# Reading an antibody interface with an SH3 domain-containing protein

The target is an SH3 domain-containing protein from Chromobacteriaceae.

Target sequence: MKWPVLLTGLLIMTACTPTVKKVVATKQVDIYKEPIDGTSELAFTVQAGDVCTFIDEQQNKVYLFKKVNCDGRLGWTPDWADFDG

Starting antibody Fv, numbered sequentially along each chain: VH: EVQLVESGGGLVQPGGSLRLSCAASGFTFSDFFMNWVRQAPGKGLEWVGEIRNKALSYTTHYAESVKGRFTISRDDSKNSLYLQMNSLKTEDTAVYYCARDSFLISVRGGDIEPEMPWGQGTTVTVSS VL: DIVMTQTPLSLSVTPGQPASISCKSSQSLVAVRGKILLNWVLQKPGQSPQRLIYELSNRASGVPDRFSGSGSGTDFTLKISRVEAEDVGVYYCMQDIDVLTFGQGTKLEIK

This is the structural model for those sequences.
């Protein structure tokens, strides 16, 4: 039984899995439910020292938004420069 | 010094075509969204359309009054913005300005340029 | 589209007197980080437009301090504390949060 394509596909997916980089908030950062340039509803707030991961991004006219995962809490922030990582 | 210089205006009959150009210098043209704005004789400013940068796939947006007739393009290697105008109408008679978008779209979360340079305009007259 | 509505459309002012121009937007101009993306643009006779005020209340370089902008997320005011002869022209409010849209313009004349 030869599945070199499936094994190659699985190995490629495993080998192509990006290294997850943790980032640390340097100040209080507001995290929003949606990546929109205008008024947006707050999802949660992180404090200085809180650890998150950047998992997606969306470039709009005004801002670049990063999607964050902070201990399983998901949201979007335009203030990604307030994280060290 | 930041400069925007429009050219290509002139007299054209209804149903005709013109291509406007805007030559940019003194800034990193490829970083910015660019706009066309027009002003009919004795009237106010009217936005015509925008073209975004490479990061946003050069996406274009148009005012409803010109959609389907006008096409905005850019050539970042030549620091040039273009407006192709087809099926021209008498109400398209105006001075056409190119204007740099006031936002520097950056990966650091949107900086505002304190300047919003405009060109000097080029006149398009659509008349029988 | 965000509609910008300007009043008055014409102003005639004695030199040295104040002037006030109102603008309303059909939608909030508040960006997510709290900045209000409302601009005031002046077109002097025979010239290209030039920006006077950005982000609600910031004067562009070289703009005299007799010009001030204020407002909320949808209601905006440009004030000129003492009108001078060089202030003649057409004043536009302009939003830049979603493309560009302009008010109808306010023509300022000296009486």
């Amino acid at each position: 039984m030869k599945w070199p394509v499936l094994l190659t596909g699985l190995l490629i997916m495993t080998a192509c899995t990006p290294t997850v980089k943790k980032v640390v908030a340097t100040k209080q950062v507001d995290i929003y439910k949606e990546p929109i340039d205008g008024t947006s509803e707050l999802a949660f707030t992180v404090q200085a020292g809180d650890v998150c991961t950047f998992i997606d991004e969306q470039q709009n006219k005004v801002y670049l938004f990063k999607k964050v995962n902070c201990d399983g809490r998901l949201g979007w922030t335009p203030d990604w420069a307030d994280f060290d990582g | 010094e930041v400069q925007l210089v429009e050219s290509g205006g002139g007299l054209v009959q209804p149903g005709g075509s013109l291509r406007l150009s805007c030559a940019a210098s003194g800034f990193t043209f490829s970083d910015f969204f660019m706009n066309w704005v027009r002003q009919a004789p004795g009237k106010g400013l009217e936005w015509v359309g925008e073209i975004r940068n490479k990061a946003l796939s050069y996406t274009t947006h148009y005012a409803e009054s010109v959609k389907g007739r006008f096409t905005i393009s850019r050539d970042d290697s030549k620091n040039s913005l273009y407006l192709q105008m087809n099926s021209l109408k008498t109400e398209d008679t105006a001075v056409y300005y190119c204007a740099r978008d006031s936002f520097l779209i950056s990966v650091r979360g949107g900086d505002i340029e304190p300047e919003m340079p405009w060109g000097q305009g080029t006149t398009v007259t659509v008349s029988s | 589209d965000i509609v910008m509505t300007q009043t008055p459309l014409s102003l005639s002012v004695t030199p040295g007197q104040p002037a006030s121009i109102s603008c309303k937007s059909s939608q909030s101009l508040v960006a997510v980080r709290g900045k209000i993306l409302l601009n005031w643009v002046l077109q002097k006779p025979g010239q290209s437009p030039q920006r006077l005020i950005y982000e609600l209340s910031n004067r562009a370089s070289g703009v005299p301090d007799r010009f001030s902008g204020s407002g909320s997320g949808t209601d905006f005011t440009l004030k000129i504390s003492r009108v001078e002869a060089e202030d003649v022209g057409v004043y536009y409010c302009m939003q830049d949060i979603d493309v560009l849209t302009f008010g109808q313009g306010t023509k300022l004349e000296i009486k």

All structures and binding changes here are computed predictions, not laboratory measurements.

## The heavy-chain CDR-H3 loop

Problem 1. Classify heavy-chain S106Y as affinity-enhancing, affinity-reducing or neutral.

Solution. It is predicted to reduce affinity. The serine has no stable contact with the target, and the tyrosine variant cannot be placed reliably, so contacts do not explain the loss. Only improvements are carried forward, so the starting design stays.

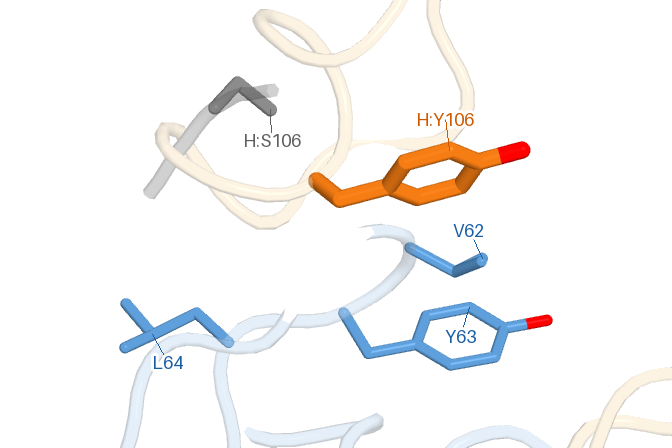
Heavy-chain S106Y is shown with target V62, Y63 and L64, with the old side chain gray, the new one orange and target residues blue. These views use one predicted model apiece and draw its polar contacts as dashes; the text follows the consensus of the predictions, so the two can differ.

Problem 2. How does heavy-chain V107W change binding?

Solution. It leaves predicted binding about as is. Valine rests against target W80, whereas the larger tryptophan only grazes it, and heavy-chain I105 loses contact with target Q59. Extra bulk buys no extra packing here.

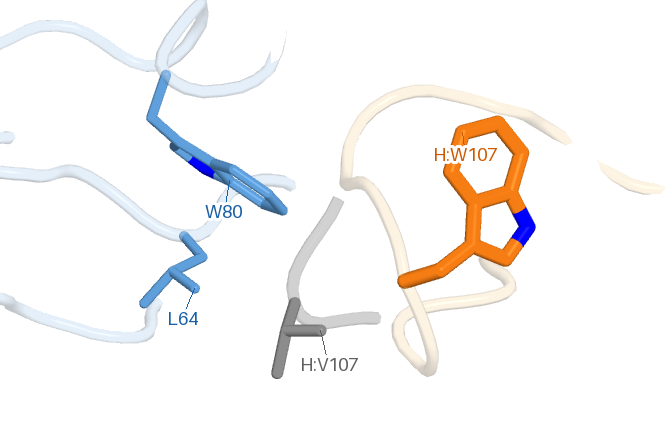
Heavy-chain V107W is shown with target L64 and W80.

Problem 3. Is heavy-chain D101E likely to hurt the interaction?

Solution. No, the modelled interaction stays about the same. Both acids form a salt bridge with target K61, suggesting that charge matters more than length. Light-chain V32 gains a backbone hydrogen bond to target G38, while light-chain V99 loses its bond to target K61.

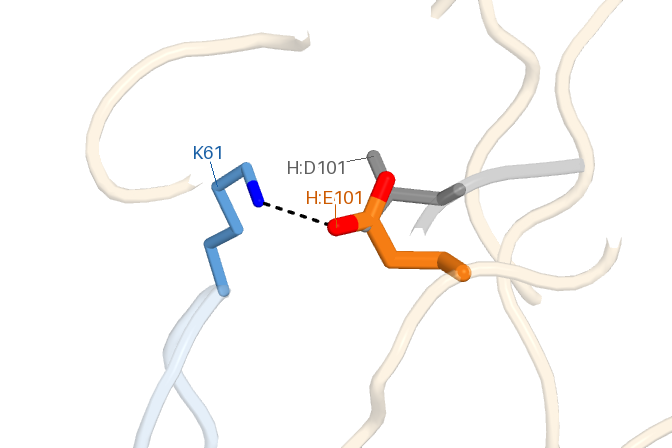
Heavy-chain D101E is shown with target K61.

Problem 4. How does heavy-chain I105N compare in affinity with the best design so far?

Solution. The predictions match closely. Isoleucine lies against target Q59, which asparagine hardly reaches. A new backbone hydrogen bond between heavy-chain G110 and target V62 may compensate.

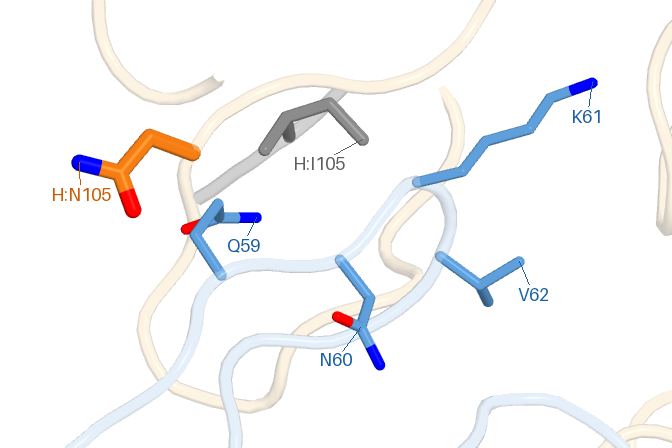
Heavy-chain I105N is shown with target Q59, N60, K61 and V62.

## CDR-L1 and CDR-H3

Problem 5. Is light-chain A31Y affinity-enhancing, affinity-reducing or neutral?

Solution. It is predicted to reduce affinity sharply. This CDR-L1 alanine sits against target Y63, and with tyrosine no dependable binding arrangement emerges. The site probably lacks room for a ring.

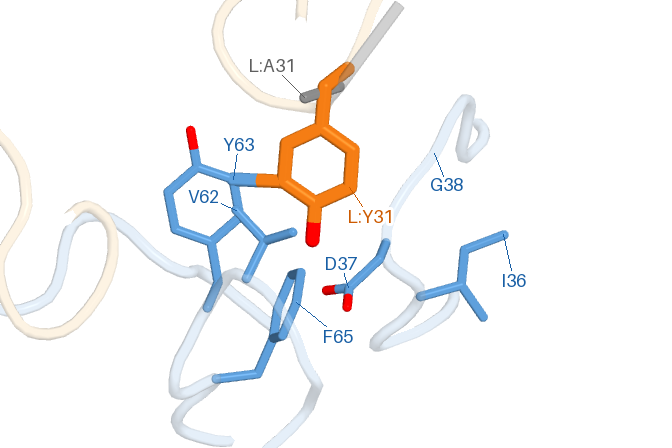
Light-chain A31Y is shown with target D37, G38, Y63 and F65.

Problem 6. Briefly, what does light-chain V32N do to binding?

Solution. It erodes predicted binding. Valine nestles among target Y32, D37, Y63, F65 and P78, and its backbone hydrogen-bonds to that of D37. The asparagine variant has no reliable placement, perhaps because a polar amide suits this largely aromatic pocket poorly.

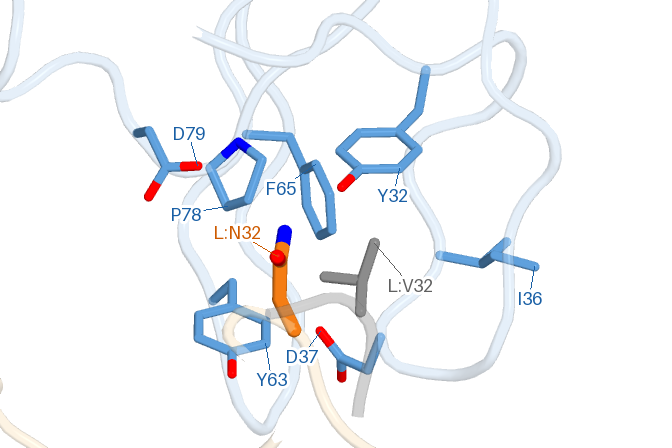
Light-chain V32N, overlaid on the earlier design's pose, is shown with target Y32, D37, Y63, F65 and P78.

Problem 7. Would you expect heavy-chain R108D to hurt the interaction?

Solution. Yes, it is predicted to hurt. This CDR-H3 arginine has no persistent partner in the current pose, and the variant's placement is uncertain. Contacts offer no explanation, though an added acid may be unwelcome near an acidic stretch of the target.

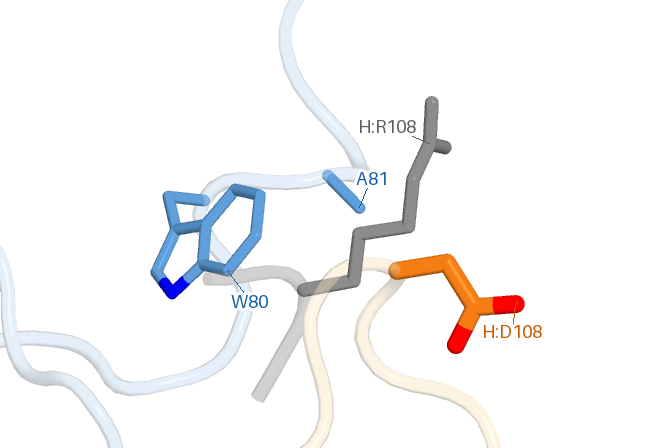
Heavy-chain R108D is shown with target W80 and A81.

Problem 8. How does light-chain V32Y measure up to the best design so far?

Solution. Its predicted affinity falls short. Valine's fit among the target's aromatic rings gives way to an uncertain pose. Tyrosine can stack with such rings, but is plausibly too large for this pocket.

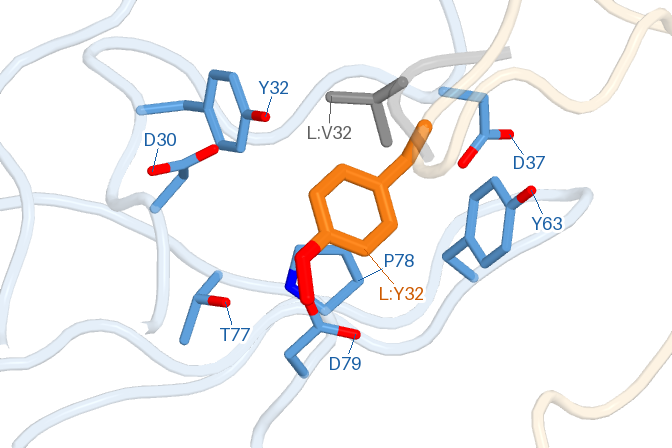
Light-chain V32Y is shown with target Y32, D37, Y63 and P78.

Problem 9. Classify the effect of heavy-chain D111F on affinity.

Solution. It is predicted to enhance affinity and is carried forward. This CDR-H3 aspartate has no lasting contact, whereas phenylalanine lies against target Y63 and P78. Covering those rings with a nonpolar side chain probably helps.

The pose also shifts. Heavy-chain F33 meets target N60, heavy-chain E50 forms a salt bridge with target K61, and heavy-chain L104 bonds backbone to backbone with target V62. Heavy-chain L56 and I105 lose their packing against target Q59, as does light-chain A31 against target Y63.

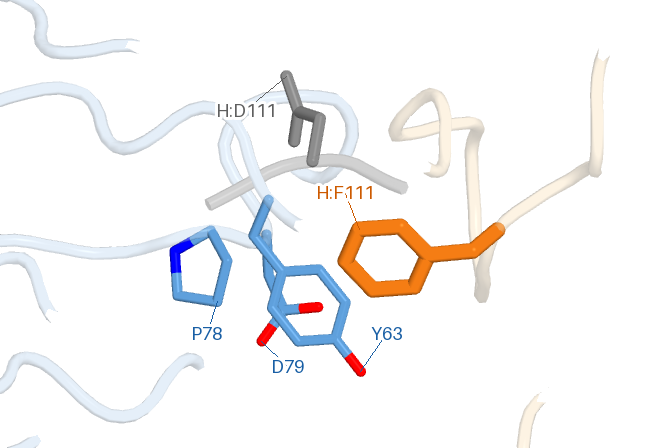
Heavy-chain D111F is shown with target Y63, P78 and D79, with the old binder overlaid on the new pose.

## CDR-H2 and CDR-L1

Problem 10. How does heavy-chain L56N change binding?

Solution. It boosts predicted binding and is kept. This CDR-H2 leucine only brushes target Q58 and N60. Asparagine hydrogen-bonds to target Q58 and the backbone of Q59, so an amide seems better matched to this polar patch.

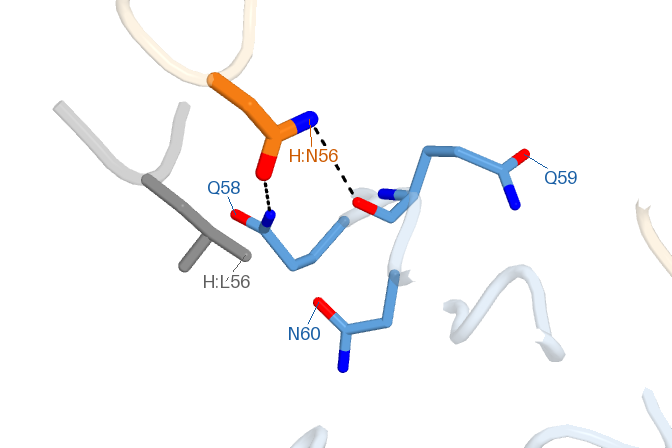
Heavy-chain L56N is shown with target Q58, Q59 and N60.

Problem 11. Is light-chain V32T likely to hurt the interaction?

Solution. Yes, the predicted loss is large. Like valine, threonine contacts target Y32, Y63 and F65. It adds hydrogen bonds to the backbone of target I36, D37 and G38, but loses the packing against D37 and the backbone-to-backbone bond with G38. Together with rounds 6 and 8, this suggests a pocket that prefers a compact, nonpolar occupant, even over extra hydrogen bonds.

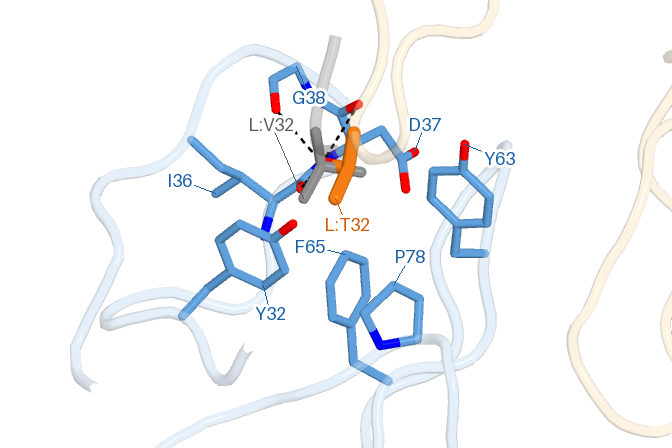
Light-chain V32T is shown with target Y32, I36, D37, G38, Y63 and F65.

## The middle of CDR-H3

Problem 12. How does heavy-chain S106D compare with the best design so far?

Solution. Its predicted affinity falls far short. In the current pose, serine hydrogen-bonds to the backbone of target P78 and A81 and rests against W80. Aspartate meets target Y63 instead, and the pose shifts. Heavy-chain G109 loses its hydrogen bond to target D82, and heavy-chain F111 leaves target Y63 and P78. A likely cause is that a carboxylate cannot donate hydrogen bonds as a hydroxyl does.

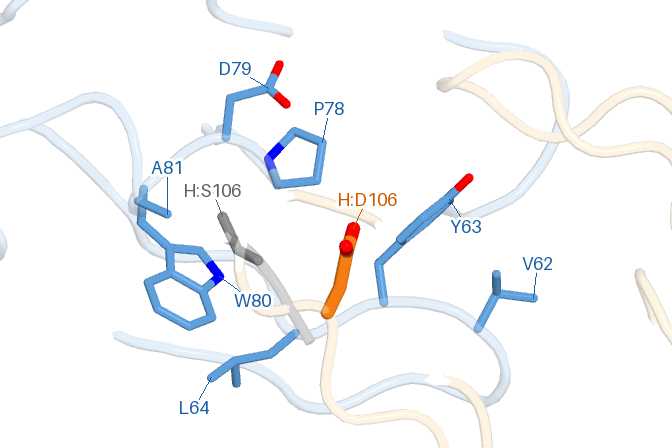
Heavy-chain S106D is shown with target Y63, P78, W80 and A81.

Problem 13. Is heavy-chain V107L affinity-enhancing, affinity-reducing or neutral?

Solution. It is predicted to reduce affinity. Valine skims target A81 and D82, and leucine skims target W80, so local contacts explain little. The pose shifts, breaking the bonds from heavy-chain E50, N56 and L104 to target K61, Q58 and V62, respectively. New light-chain contacts with target Y63 and K61 apparently fail to compensate.

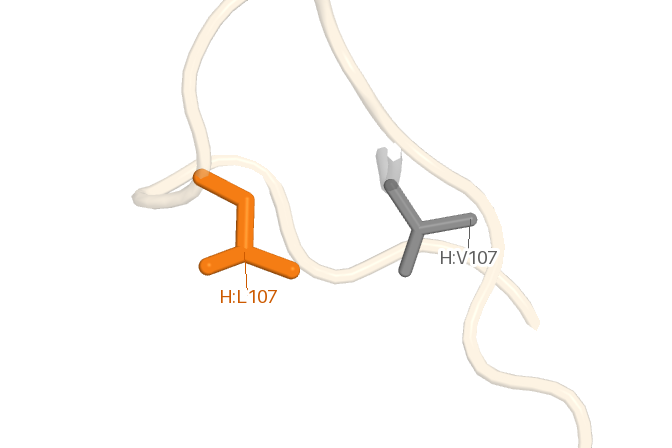
Heavy-chain V107L is shown with the old binder overlaid on the new pose and no target residue near enough to draw.

Problem 14. Briefly, what does heavy-chain S106P do to binding?

Solution. It erodes predicted binding. Proline sits against target W80 and A81 but lacks serine's hydrogen bonds to the target backbone, and heavy-chain F111 loses contact with target D79. Packing seems an incomplete substitute for the hydroxyl.

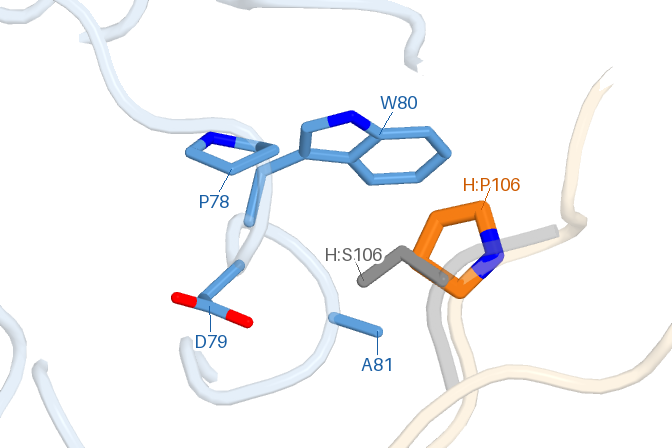
Heavy-chain S106P is shown with target P78, D79, W80 and A81.

Problem 15. Would you expect heavy-chain S106I to hurt the interaction?

Solution. Yes, it is predicted to hurt badly. Isoleucine loses serine's hydrogen bonds and only grazes target W80 and A81. Heavy-chain G109 and F111 lose the same contacts as in round 12, although light-chain V32 regains target P78. A small hydrogen-bond donor here appears to help seat the loop.

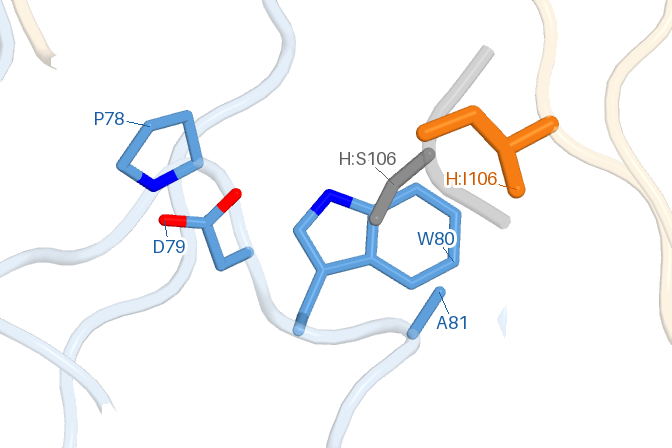
Heavy-chain S106I is shown with target P78, D79, W80 and A81.

Problem 16. How does heavy-chain R108F measure up to the best design so far?

Solution. Its computed affinity falls far short. Arginine now lies against target T26, hydrogen-bonds to the backbone of A81 and forms a salt bridge with D84. Phenylalanine finds no stable partner, and heavy-chain F111 loses target D79. Bulk apparently cannot replace a charged, hydrogen-bonding tip.

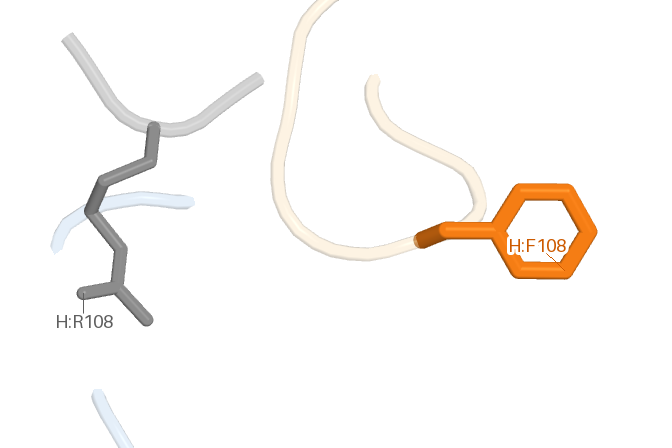
Heavy-chain R108F is shown with the old binder overlaid on the new pose and no target residue near enough to draw.

Problem 17. Classify the effect of heavy-chain R108S on affinity.

Solution. It is predicted to reduce affinity greatly. Serine keeps none of arginine's contacts. Heavy-chain S106 also lets go of target P78, W80 and A81, while heavy-chain I105 picks up target W80. Position 108 probably needs both reach and positive charge.

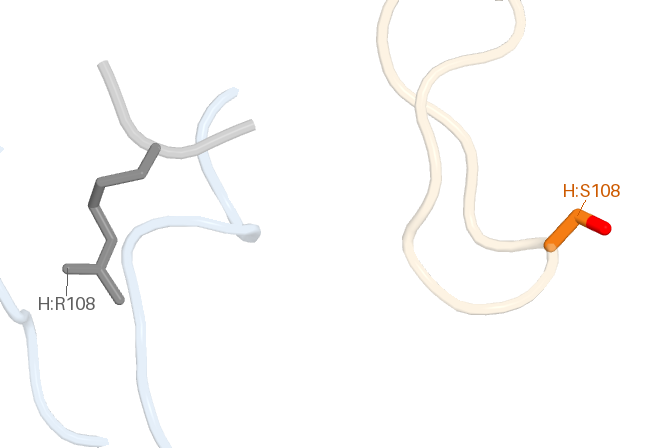
Heavy-chain R108S is shown with the old binder overlaid on the new pose and no target residue near enough to draw.

## The light-chain CDR-L1 loop

Problem 18. How does light-chain A31S change binding?

Solution. It boosts predicted binding and is kept. Alanine now only brushes target D37, G38 and T39, whereas serine touches and hydrogen-bonds to target Y63. Unlike tyrosine, it seems to supply a hydroxyl without crowding the site. Light-chain V32 and R33 gain contacts with target S40 and Y63, respectively. In exchange, heavy-chain E50 and N56 lose their bonds to target K61 and Q58, and light-chain L37 leaves target Y63.

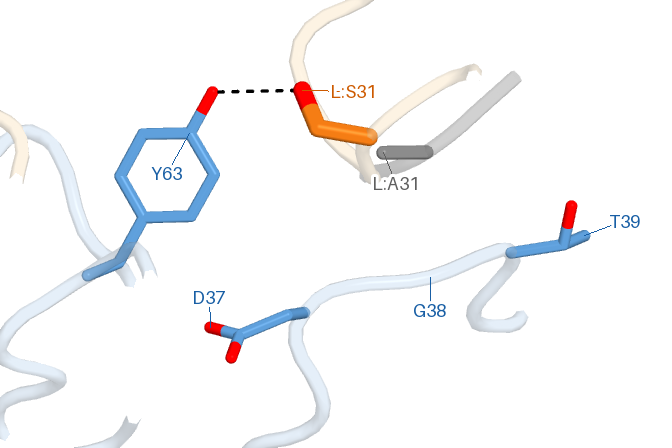
Light-chain A31S is shown with target D37, G38, T39 and Y63.

## The whole interface

The best design overall combines heavy-chain D111F and L56N with light-chain A31S. Its predicted binding is far better than that of the starting design, and its interface is modelled with confidence.

Final sequence: VH: EVQLVESGGGLVQPGGSLRLSCAASGFTFSDFFMNWVRQAPGKGLEWVGEIRNKANSYTTHYAESVKGRFTISRDDSKNSLYLQMNSLKTEDTAVYYCARDSFLISVRGGFIEPEMPWGQGTTVTVSS VL: DIVMTQTPLSLSVTPGQPASISCKSSQSLVSVRGKILLNWVLQKPGQSPQRLIYELSNRASGVPDRFSGSGSGTDFTLKISRVEAEDVGVYYCMQDIDVLTFGQGTKLEIK

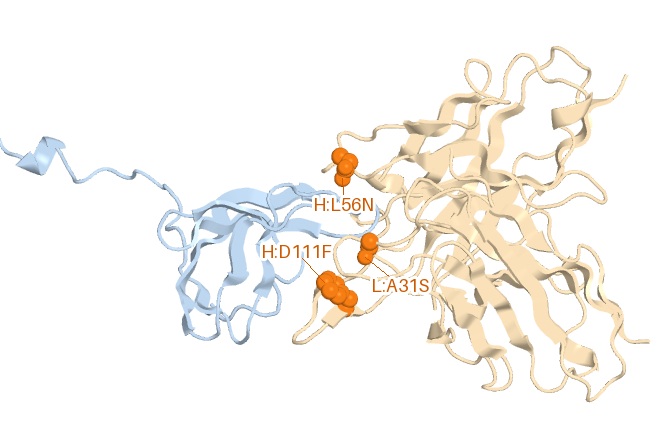
The final complex is shown with the target pale blue, the binder pale orange and side chains that differ from the start as orange spheres.

Around target Y63 and P78, the predictions favor fitted packing from both chains: an aromatic ring at heavy-chain 111, a compact nonpolar valine at light-chain 32 and a small hydroxyl-bearing residue at light-chain 31. Light-chain R33 adds a salt bridge to target D79, though no round tests it.

Along target P78 to D84, they favor serine at heavy-chain 106 to hydrogen-bond with the backbone, and arginine at heavy-chain 108 to reach target D84. Near target Q59 and K61, they favor an amide at heavy-chain 56 and accept either acid at heavy-chain 101.

The predictions argue against a bulky ring at light-chain 31, polar or large side chains at light-chain 32, leucine at heavy-chain 107, and giving up the small hydroxyl at heavy-chain 106 or the long, positively charged side chain at heavy-chain 108.